The target is a putative pterin-4-alpha-carbinolamine dehydratase from Cyanophyceae: MPLIIAANLGLLPASATANDIPLTQTEIDQKIQTIPQWQQSKQTITRTFEFKNFVEAIAFVDQLVEPAEAAQHHPDLTISYNKVTVSLSSHDAGGLTDQDFALAKTISNIAK

The starting binder is a 122-residue nanobody: EVQLVESGGGLVQPGGSLRLSCAASGFISKYDIMSWVRQAPGKGLEWVADIFVGNDNKYYVDSVKGRFTISRDNAKKSLYLQMNSLRAEDTAVYYCAREGFDPSEGGWTEHRGQGTLVTVSS

Backbone model:
């Protein structure tokens, strides 16, 4: 069983199944700094990406499939011609989780 | 069974430099994000820097930009943090961290080492 190690214990950490634990607002404010072009609204983080044309927008969407499947966590997508709006949330957790921010970082890195 | 072991911490004067190392074991995939995070005495964890295994893109918290450099060596499975122009506020336990996506482990996973202490003091 993965263990959630209390901060400051200094024990060797184990893998945690932490995607069910919602972040506090203080933690969200700190993590949003790792993804500065994303905006928080309630318990959702969102970013709109703009591309040269529809072909490039769809190519970007295709690149999201593999990481979303690997994460077993899927964004909501809105495609408006050359713009793709990506939204992430963890409704089952009752709020944003570390997984939302990890996937947002990955998506931002794909977009470059 | 991912293991991360940090080293290179110590006592240094303001303006000095240190290089932290992190030895990683286990499989590392192109979707992994490797990070340095730190915890100052009595404070919470603060993200310092990320590096993406797949393309080596690097990201830093503003307070360390221009002073710290994250890097990695794929052949040695090692992560580094070069810390220059150190300040008293950089005093913290520094942790190496790895985030990855693995469907066999429920999707997202995170592993963090035991930490290495950096003290910046006159």
């Amino acid at each position: 069983m993965p263990l959630i190690i209390a901060a400051n214990l200094g024990l060797l950490p184990a893998s945690a199944t932490a995607n069910d634990i919602p972040l506090t607002q203080t933690e969200i404010d700190q993590k949003i700094q790792t993804i500065p072009q994303w905006q928080q609204s309630k318990q959702t983080i969102t970013r709109t990406f703009e591309f040269k044309n529809f072909v490039e927008a769809i190519a970007f969407v295709d690149q999201l499939v593999e990481p979303a499947e690997a994460a077993q966590h899927h964004p909501d997508l809105t495609i408006s011609y050359n713009k793709v709006t990506v939204s992430l949330s963890s409704h089952d957790a009752g709020g944003l989780t570390d997984q939302d921010f990890a996937l947002a970082k990955t998506i931002s890195n794909i977009a470059k | 069974e991912v293991q991360l072991v940090e080293s290179g911490g110590g006592l240094v004067q303001p303006g000095g430099s240190l290089r932290l190392s992190c030895a990683a074991s286990g499989f590392i995939s192109k979707y992994d994000i490797m990070s340095w995070v730190r915890q100052a005495p009595g404070k919470g964890l603060e993200w310092v820097a990320d590096i993406f295994v797949g393309n080596d893109n690097k990201y830093y918290v503003d307070s360390v930009k221009g002073r710290f450099t994250i890097s990695r060596d794929n052949a040695k499975k090692s992560l580094y943090l070069q810390m220059n122009s150190l300040r008293a506020e950089d005093t913290a336990v520094y942790y190496c961290a790895r985030e990855g996506f693995d469907p066999s482990e429920g999707g997202w996973t995170e592993h963090r080492g035991q930490g290495t202490l950096v003290t910046v003091s006159s």

The site is mostly helical. The target's Ala70, Ala71, Ala102 and Leu103 form a nonpolar patch under Phe101 of the binder's CDR3 loop. Polar anchors surround it: target Glu66 hydrogen-bonds to binder Tyr31, target Lys105 forms salt bridges with binder Asp50 and Glu99, and target Asn109 hydrogen-bonds to CDR2. Numbering is sequential along each chain and follows no antibody scheme. Every structure and binding outcome here is predicted by computation, not measured.

The first mutant, p.Phe52His, is computed to be strongly unfavorable. Phe52 in CDR2 rests against the target's Lys105, Thr106 and Asn109, and with histidine there the binder cannot be placed reliably. The smaller, more polar ring may cover that surface too poorly in this setting. The starting sequence remains the working design.

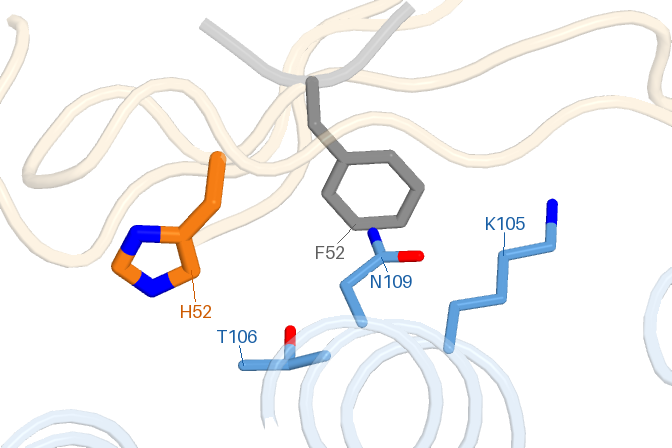
The p.Phe52His edit beside target Lys105, Thr106 and Asn109, with the old side chain gray, the new one orange and target residues blue. In every panel, a dashed line is a polar contact in that particular model; the discussion ignores those that don't recur across predictions.

The pair p.Lys58Thr + p.Tyr59Lys is computed to be favorable and becomes the working design. Position 58 has no consistent contact before or after, while Lys59 gives up tyrosine's hydrogen bond to target Asn109 and only grazes the surface. The binder shifts, loosening some CDR2 contacts but bringing its Tyr31 against the target's Thr106 and Ile110. That reseating may explain the gain, though neither edit can be credited alone.

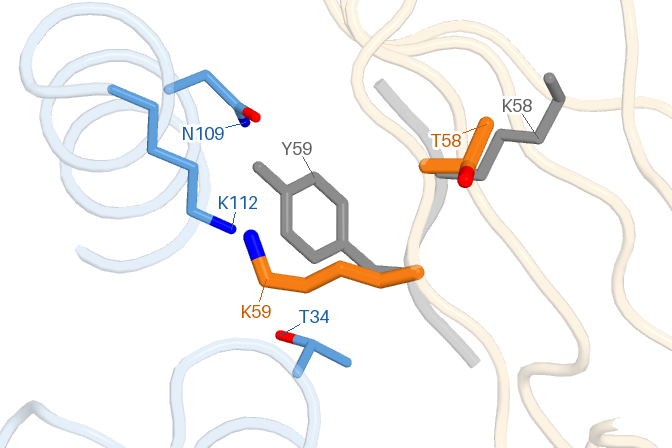
The p.Lys58Thr + p.Tyr59Lys edits with target Thr34, Asn109 and Lys112.

For p.Tyr31Met + p.Asp50Val + p.Phe101Ser, the computed result is strongly unfavorable. No dependable binding arrangement emerges. The mutant removes the hydroxyl that bonds to target Glu66, an acid near target Lys105 and the ring covering the nonpolar patch, and any of these losses could contribute.

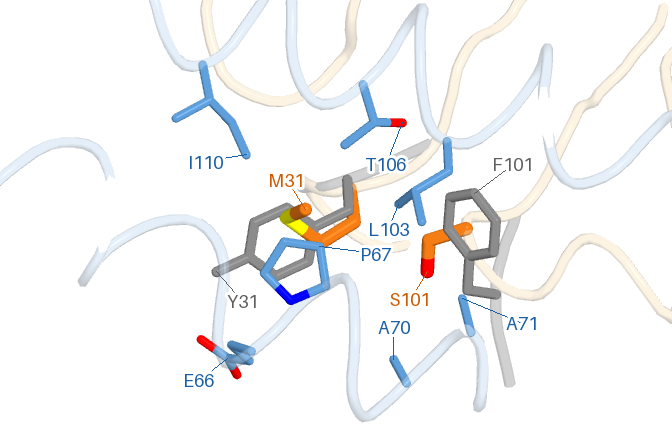
The p.Tyr31Met and p.Phe101Ser edits laid onto the earlier pose, near target Glu66, Ala70, Ala71 and Leu103.

On its own, p.Tyr31Asn is computed to be unfavorable. Tyrosine bonds to the target's Glu66 and spreads across its Pro67, Thr106 and Ile110, whereas asparagine keeps only the proline contact. Binder Lys30 picks up a salt bridge to Glu66, apparently too little compensation. Polarity without reach or a broad ring seems insufficient here.

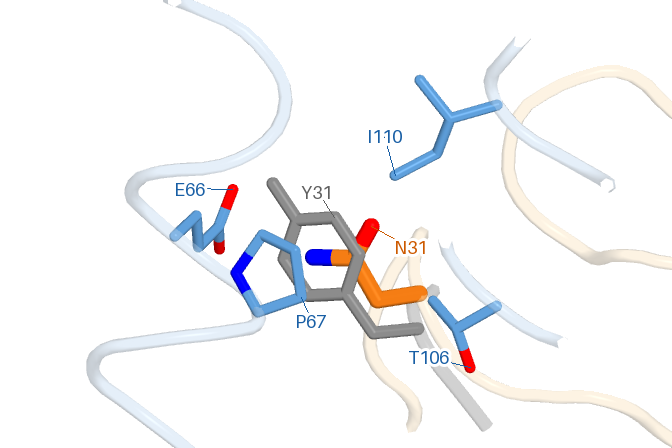
The p.Tyr31Asn edit among target Glu66, Pro67, Thr106 and Ile110.

Next, p.Ala97Phe + p.Gly107Tyr is computed to be highly unfavorable. Position 97 loses its contact with target Ile4, while Tyr107 lies against the target's Asn19, Ala71, Gln72 and Gln99. The binder moves, and its Pro103 no longer packs against Gln72. Two bulky rings may distort CDR3, so a side chain that touches more need not mean a better design.

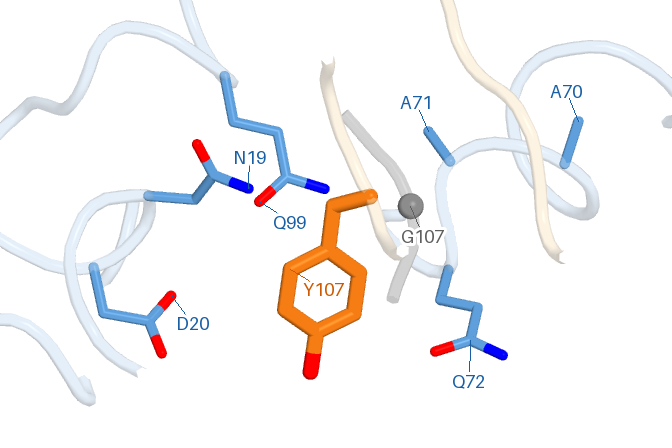
The p.Gly107Tyr edit with target Asn19, Ala71, Gln72 and Gln99.

The mutant p.Glu99Tyr + p.Gly106Tyr is computed to be unfavorable. Position 99 trades its salt bridge with target Lys105 for packing against target Ala102, and position 106 loses a backbone hydrogen bond to target Asn19. In the shifted pose, binder Phe101 also leaves part of its patch. Either the lost polar links or the poorer seating could be responsible.

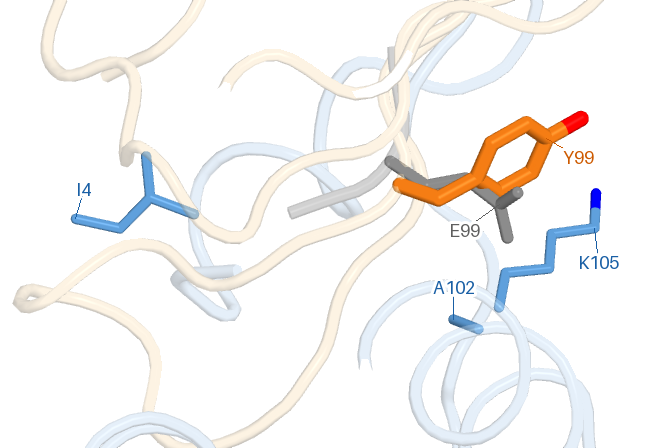
The p.Glu99Tyr edit near target Ile4, Ala102 and Lys105.

A strongly unfavorable result is computed for p.Tyr31Arg + p.Asn57Tyr + p.Glu110Ile. Beforehand, Tyr31 and Asn57 hydrogen-bond to the target's Glu66 and Asn109 respectively, and Glu110 touches its Leu3. Arginine might look like a good partner for a glutamate, but the mutant's placement is too uncertain to reveal new contacts or single out a cause.

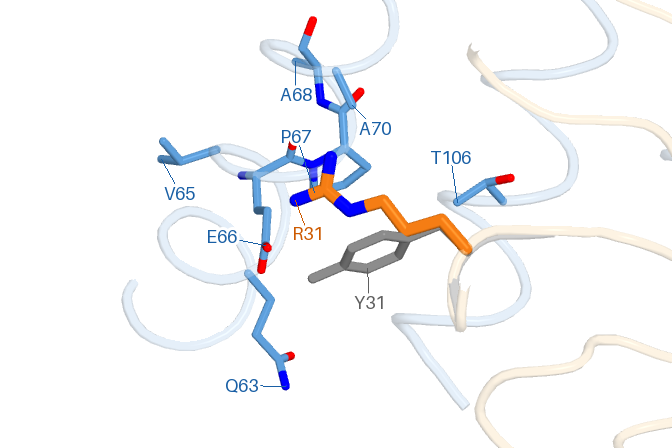
The p.Tyr31Arg edit laid onto the earlier pose, beside target Glu66, Pro67 and Thr106.

Together, p.Phe101Ile + p.Glu105Met + p.Trp108Val are computed to be highly unfavorable. Ile101 still meets the target's Ala70 and Ala71 but misses its Ala102 and Leu103. Val108 keeps only target Ala102, where tryptophan also reaches Asn19, Asp98 and Gln99. Binder position 105 hardly engages either way. The likely lesson is that short, branched side chains cannot span what these rings cover.

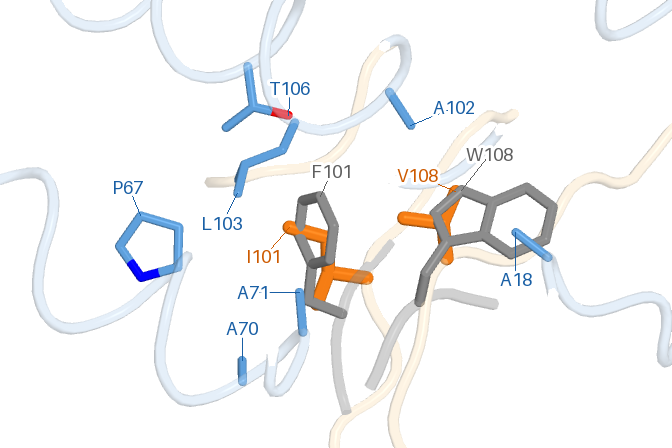
The p.Phe101Ile and p.Trp108Val edits with target Ala70, Ala71, Ala102 and Leu103.

With p.Tyr31Phe + p.Lys59Val + p.Gly107Phe, the computed effect is unfavorable. Phe31 still lies against target Glu66 but has no hydroxyl to bond with it. Val59 just brushes target Lys112, and Phe107 meets target Ala18. As the binder shifts, its Phe101 loses the target's Ala102 and Leu103, so the missing hydrogen bond is only one suspect.

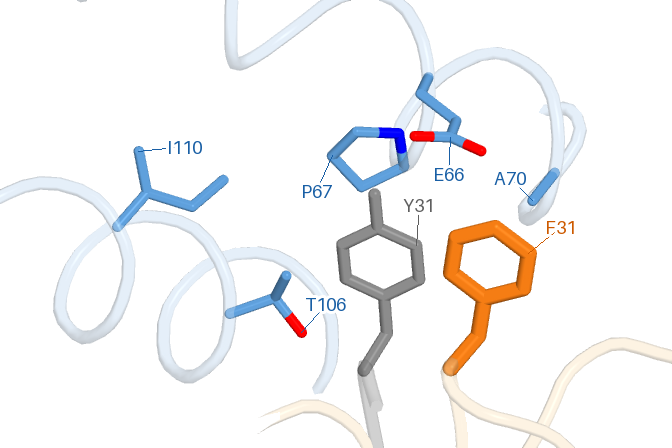
The p.Tyr31Phe edit beside target Glu66, Pro67 and Ala70.

The single edit p.Trp108Tyr is computed to be favorable and joins the working design. Tyrosine lets go of target Asn19 but preserves the packing against target Asp98, Gln99 and Ala102, and binder Glu99 now touches Ala102 too. A smaller ring with a polar tip may fit this partly polar surface better, although the contacts do not settle the reason.

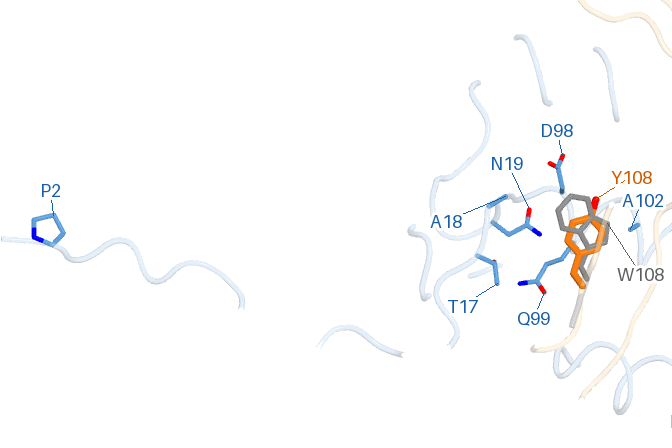
The p.Trp108Tyr edit with target Asn19, Asp98, Gln99 and Ala102.

On that background, p.Tyr31Gly + p.Gly107Glu is computed to be strongly unfavorable. The prediction yields no trustworthy pose. Glycine erases the side chain that grips target Glu66, while glutamate adds bulk and charge where the loop skims the target's Ala70, Ala71 and Gln72. Both are plausible liabilities.

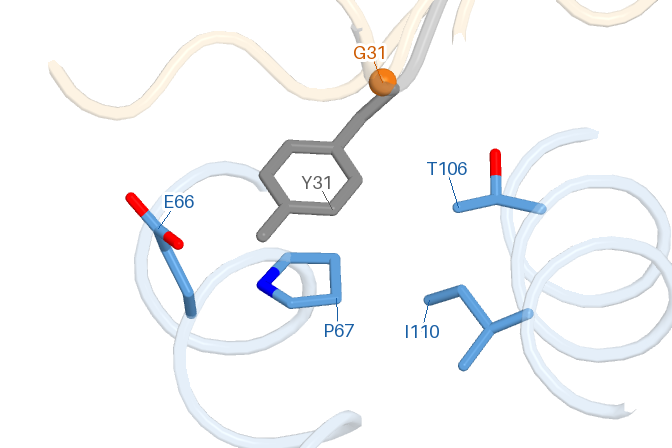
The p.Tyr31Gly edit laid onto the earlier pose, with target Glu66, Pro67, Thr106 and Ile110.

The combination p.Glu99Thr + p.Pro103Ser + p.Glu110Asp is computed to be unfavorable. The binder repositions, Ser103 adds a backbone hydrogen bond to target Ala70, and Asp110 sits clear of the like-charged target Asp98. Those changes look helpful, but Thr99 cannot form the salt bridge to target Lys105. As with tyrosine at 99, losing that charge pair is a plausible cost.

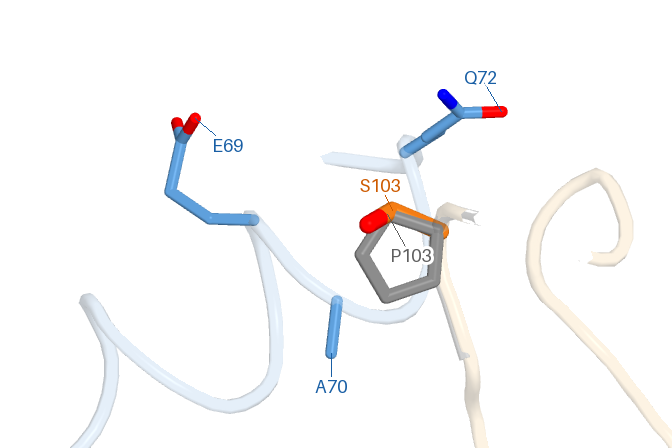
The p.Pro103Ser edit near target Glu69, Ala70 and Gln72, with the old binder laid onto the new pose.

Taken alone, p.Lys59Leu is computed to be favorable, and it is carried forward. Lysine scarcely reaches the target's Thr34 and Pro36, whereas leucine settles against both, probably because it suits the threonine methyl group and the proline ring. Elsewhere, binder Lys30 gains a salt bridge to target Glu66 and binder Trp47 meets target Gln33, while Tyr31 and Phe52 give up some contacts.

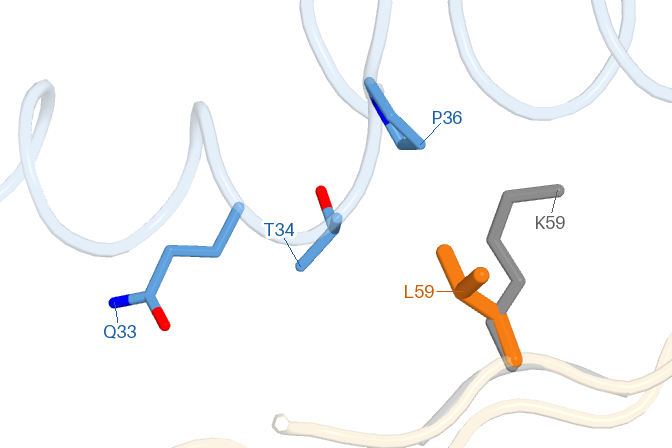
The p.Lys59Leu edit near target Gln33, Thr34 and Pro36, with the old binder laid onto the new pose.

The edit p.Glu110Asp is computed to be roughly neutral and is not kept. The side chain is shorter, but its negative charge still sits near target Asp98, so any repulsion presumably persists.

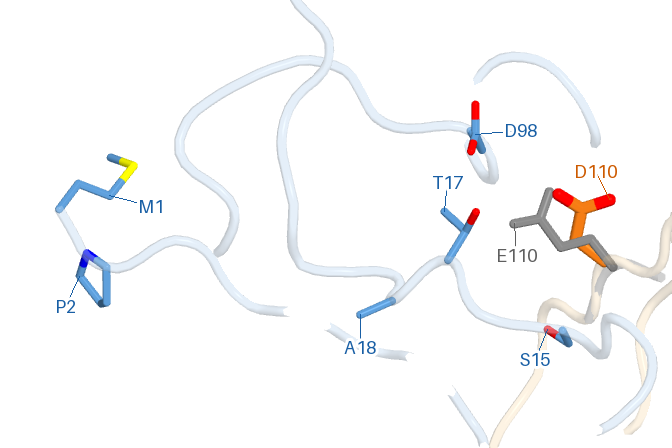
The p.Glu110Asp edit with target Ser15, Thr17, Ala18 and Asp98.

In CDR2, p.Asn55Thr + p.Asn57Ile is computed to be unfavorable. Thr55 maintains a hydrogen bond to target Asn109, but Ile57 cannot and leans on target Lys112 instead. The salt bridge from binder Lys30 to target Glu66 also disappears. Asn109, whose amide both donates and accepts hydrogen bonds, may be better served by two polar partners.

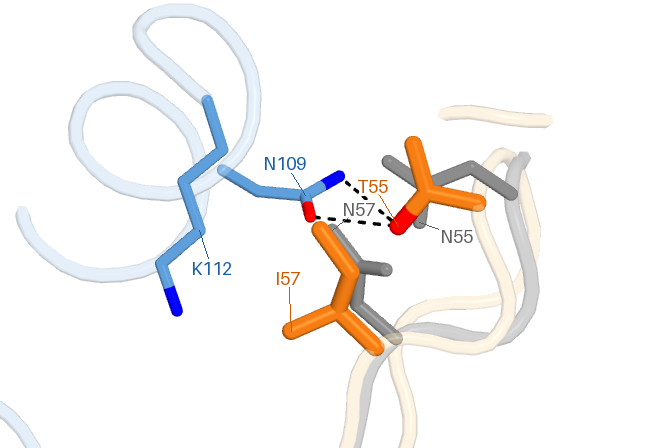
The p.Asn55Thr + p.Asn57Ile edits beside target Asn109 and Lys112.

The mutant p.Ile28Phe + p.Phe52His + p.Pro103Ala is computed to be favorable and becomes the working design. Position 28 makes no lasting contact in either form, and His52 keeps phenylalanine's packing against the target's Lys105 and Asn109. Ala103 stays against target Ala70 and Gln72 and adds a backbone hydrogen bond to Ala70, plausibly because it has the amide hydrogen that proline lacks. No edit is isolated here. Histidine at 52 fares badly in the starting sequence, so its effect appears to depend on the rest of the binder.

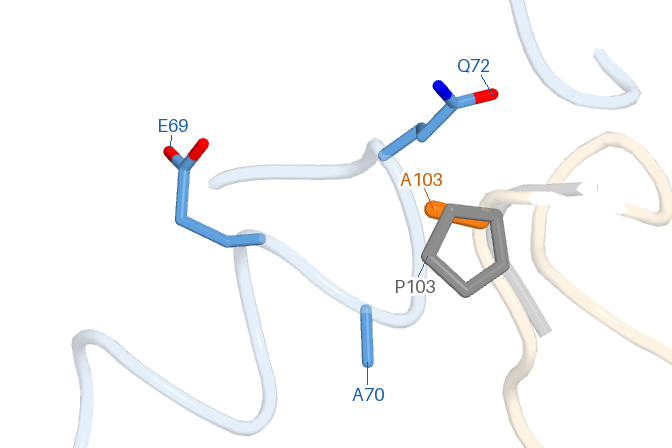
The p.Pro103Ala edit with target Glu69, Ala70 and Gln72.

For p.Ala103Met, the computed effect is about neutral, and alanine stays. Methionine keeps the backbone bond to target Ala70 and also reaches target Glu69, suggesting that extra side-chain contact here adds little.

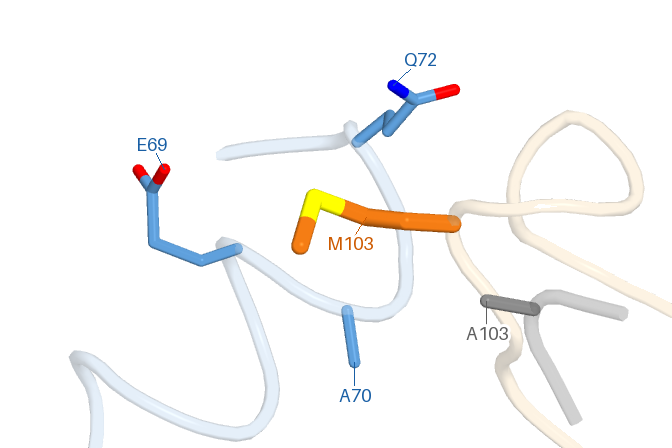
The p.Ala103Met edit with target Glu69, Ala70 and Gln72.

The best design overall carries p.Ile28Phe + p.Phe52His + p.Lys58Thr + p.Tyr59Leu + p.Pro103Ala + p.Trp108Tyr. It is computed to be far more favorable than the start, with a confidently predicted interface: EVQLVESGGGLVQPGGSLRLSCAASGFFSKYDIMSWVRQAPGKGLEWVADIHVGNDNTLYVDSVKGRFTISRDNAKKSLYLQMNSLRAEDTAVYYCAREGFDASEGGYTEHRGQGTLVTVSS

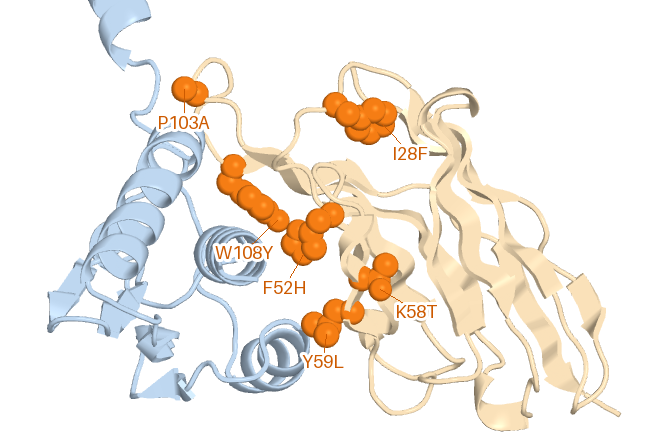
The final complex, with the target pale blue, the binder pale orange and side chains that differ from the start as orange spheres.

Against this target, the predictions favor three aromatic anchors on the binder: Tyr31 to bond with target Glu66 and cover its neighbors, Phe101 to span the alanine-rich patch, and Tyr108 to lie along target Asp98, Gln99 and Ala102. Single edits support the choices at 31 and 108, while the case for 101 rests on combinations and contacts. Around these, they favor acids at binder positions 50 and 99 for target Lys105, hydrogen-bonding side chains at 55 and 57 for target Asn109, and leucine at 59 for target Thr34 and Pro36. Alanine suffices at binder position 103, and position 52 takes phenylalanine or, in a suitable background, histidine. The changes to avoid are replacing Tyr31, shrinking the other anchors to small nonaromatic residues and, judging from combined edits, removing the charge at 99 or crowding the binder's glycines at 106 and 107 with large side chains.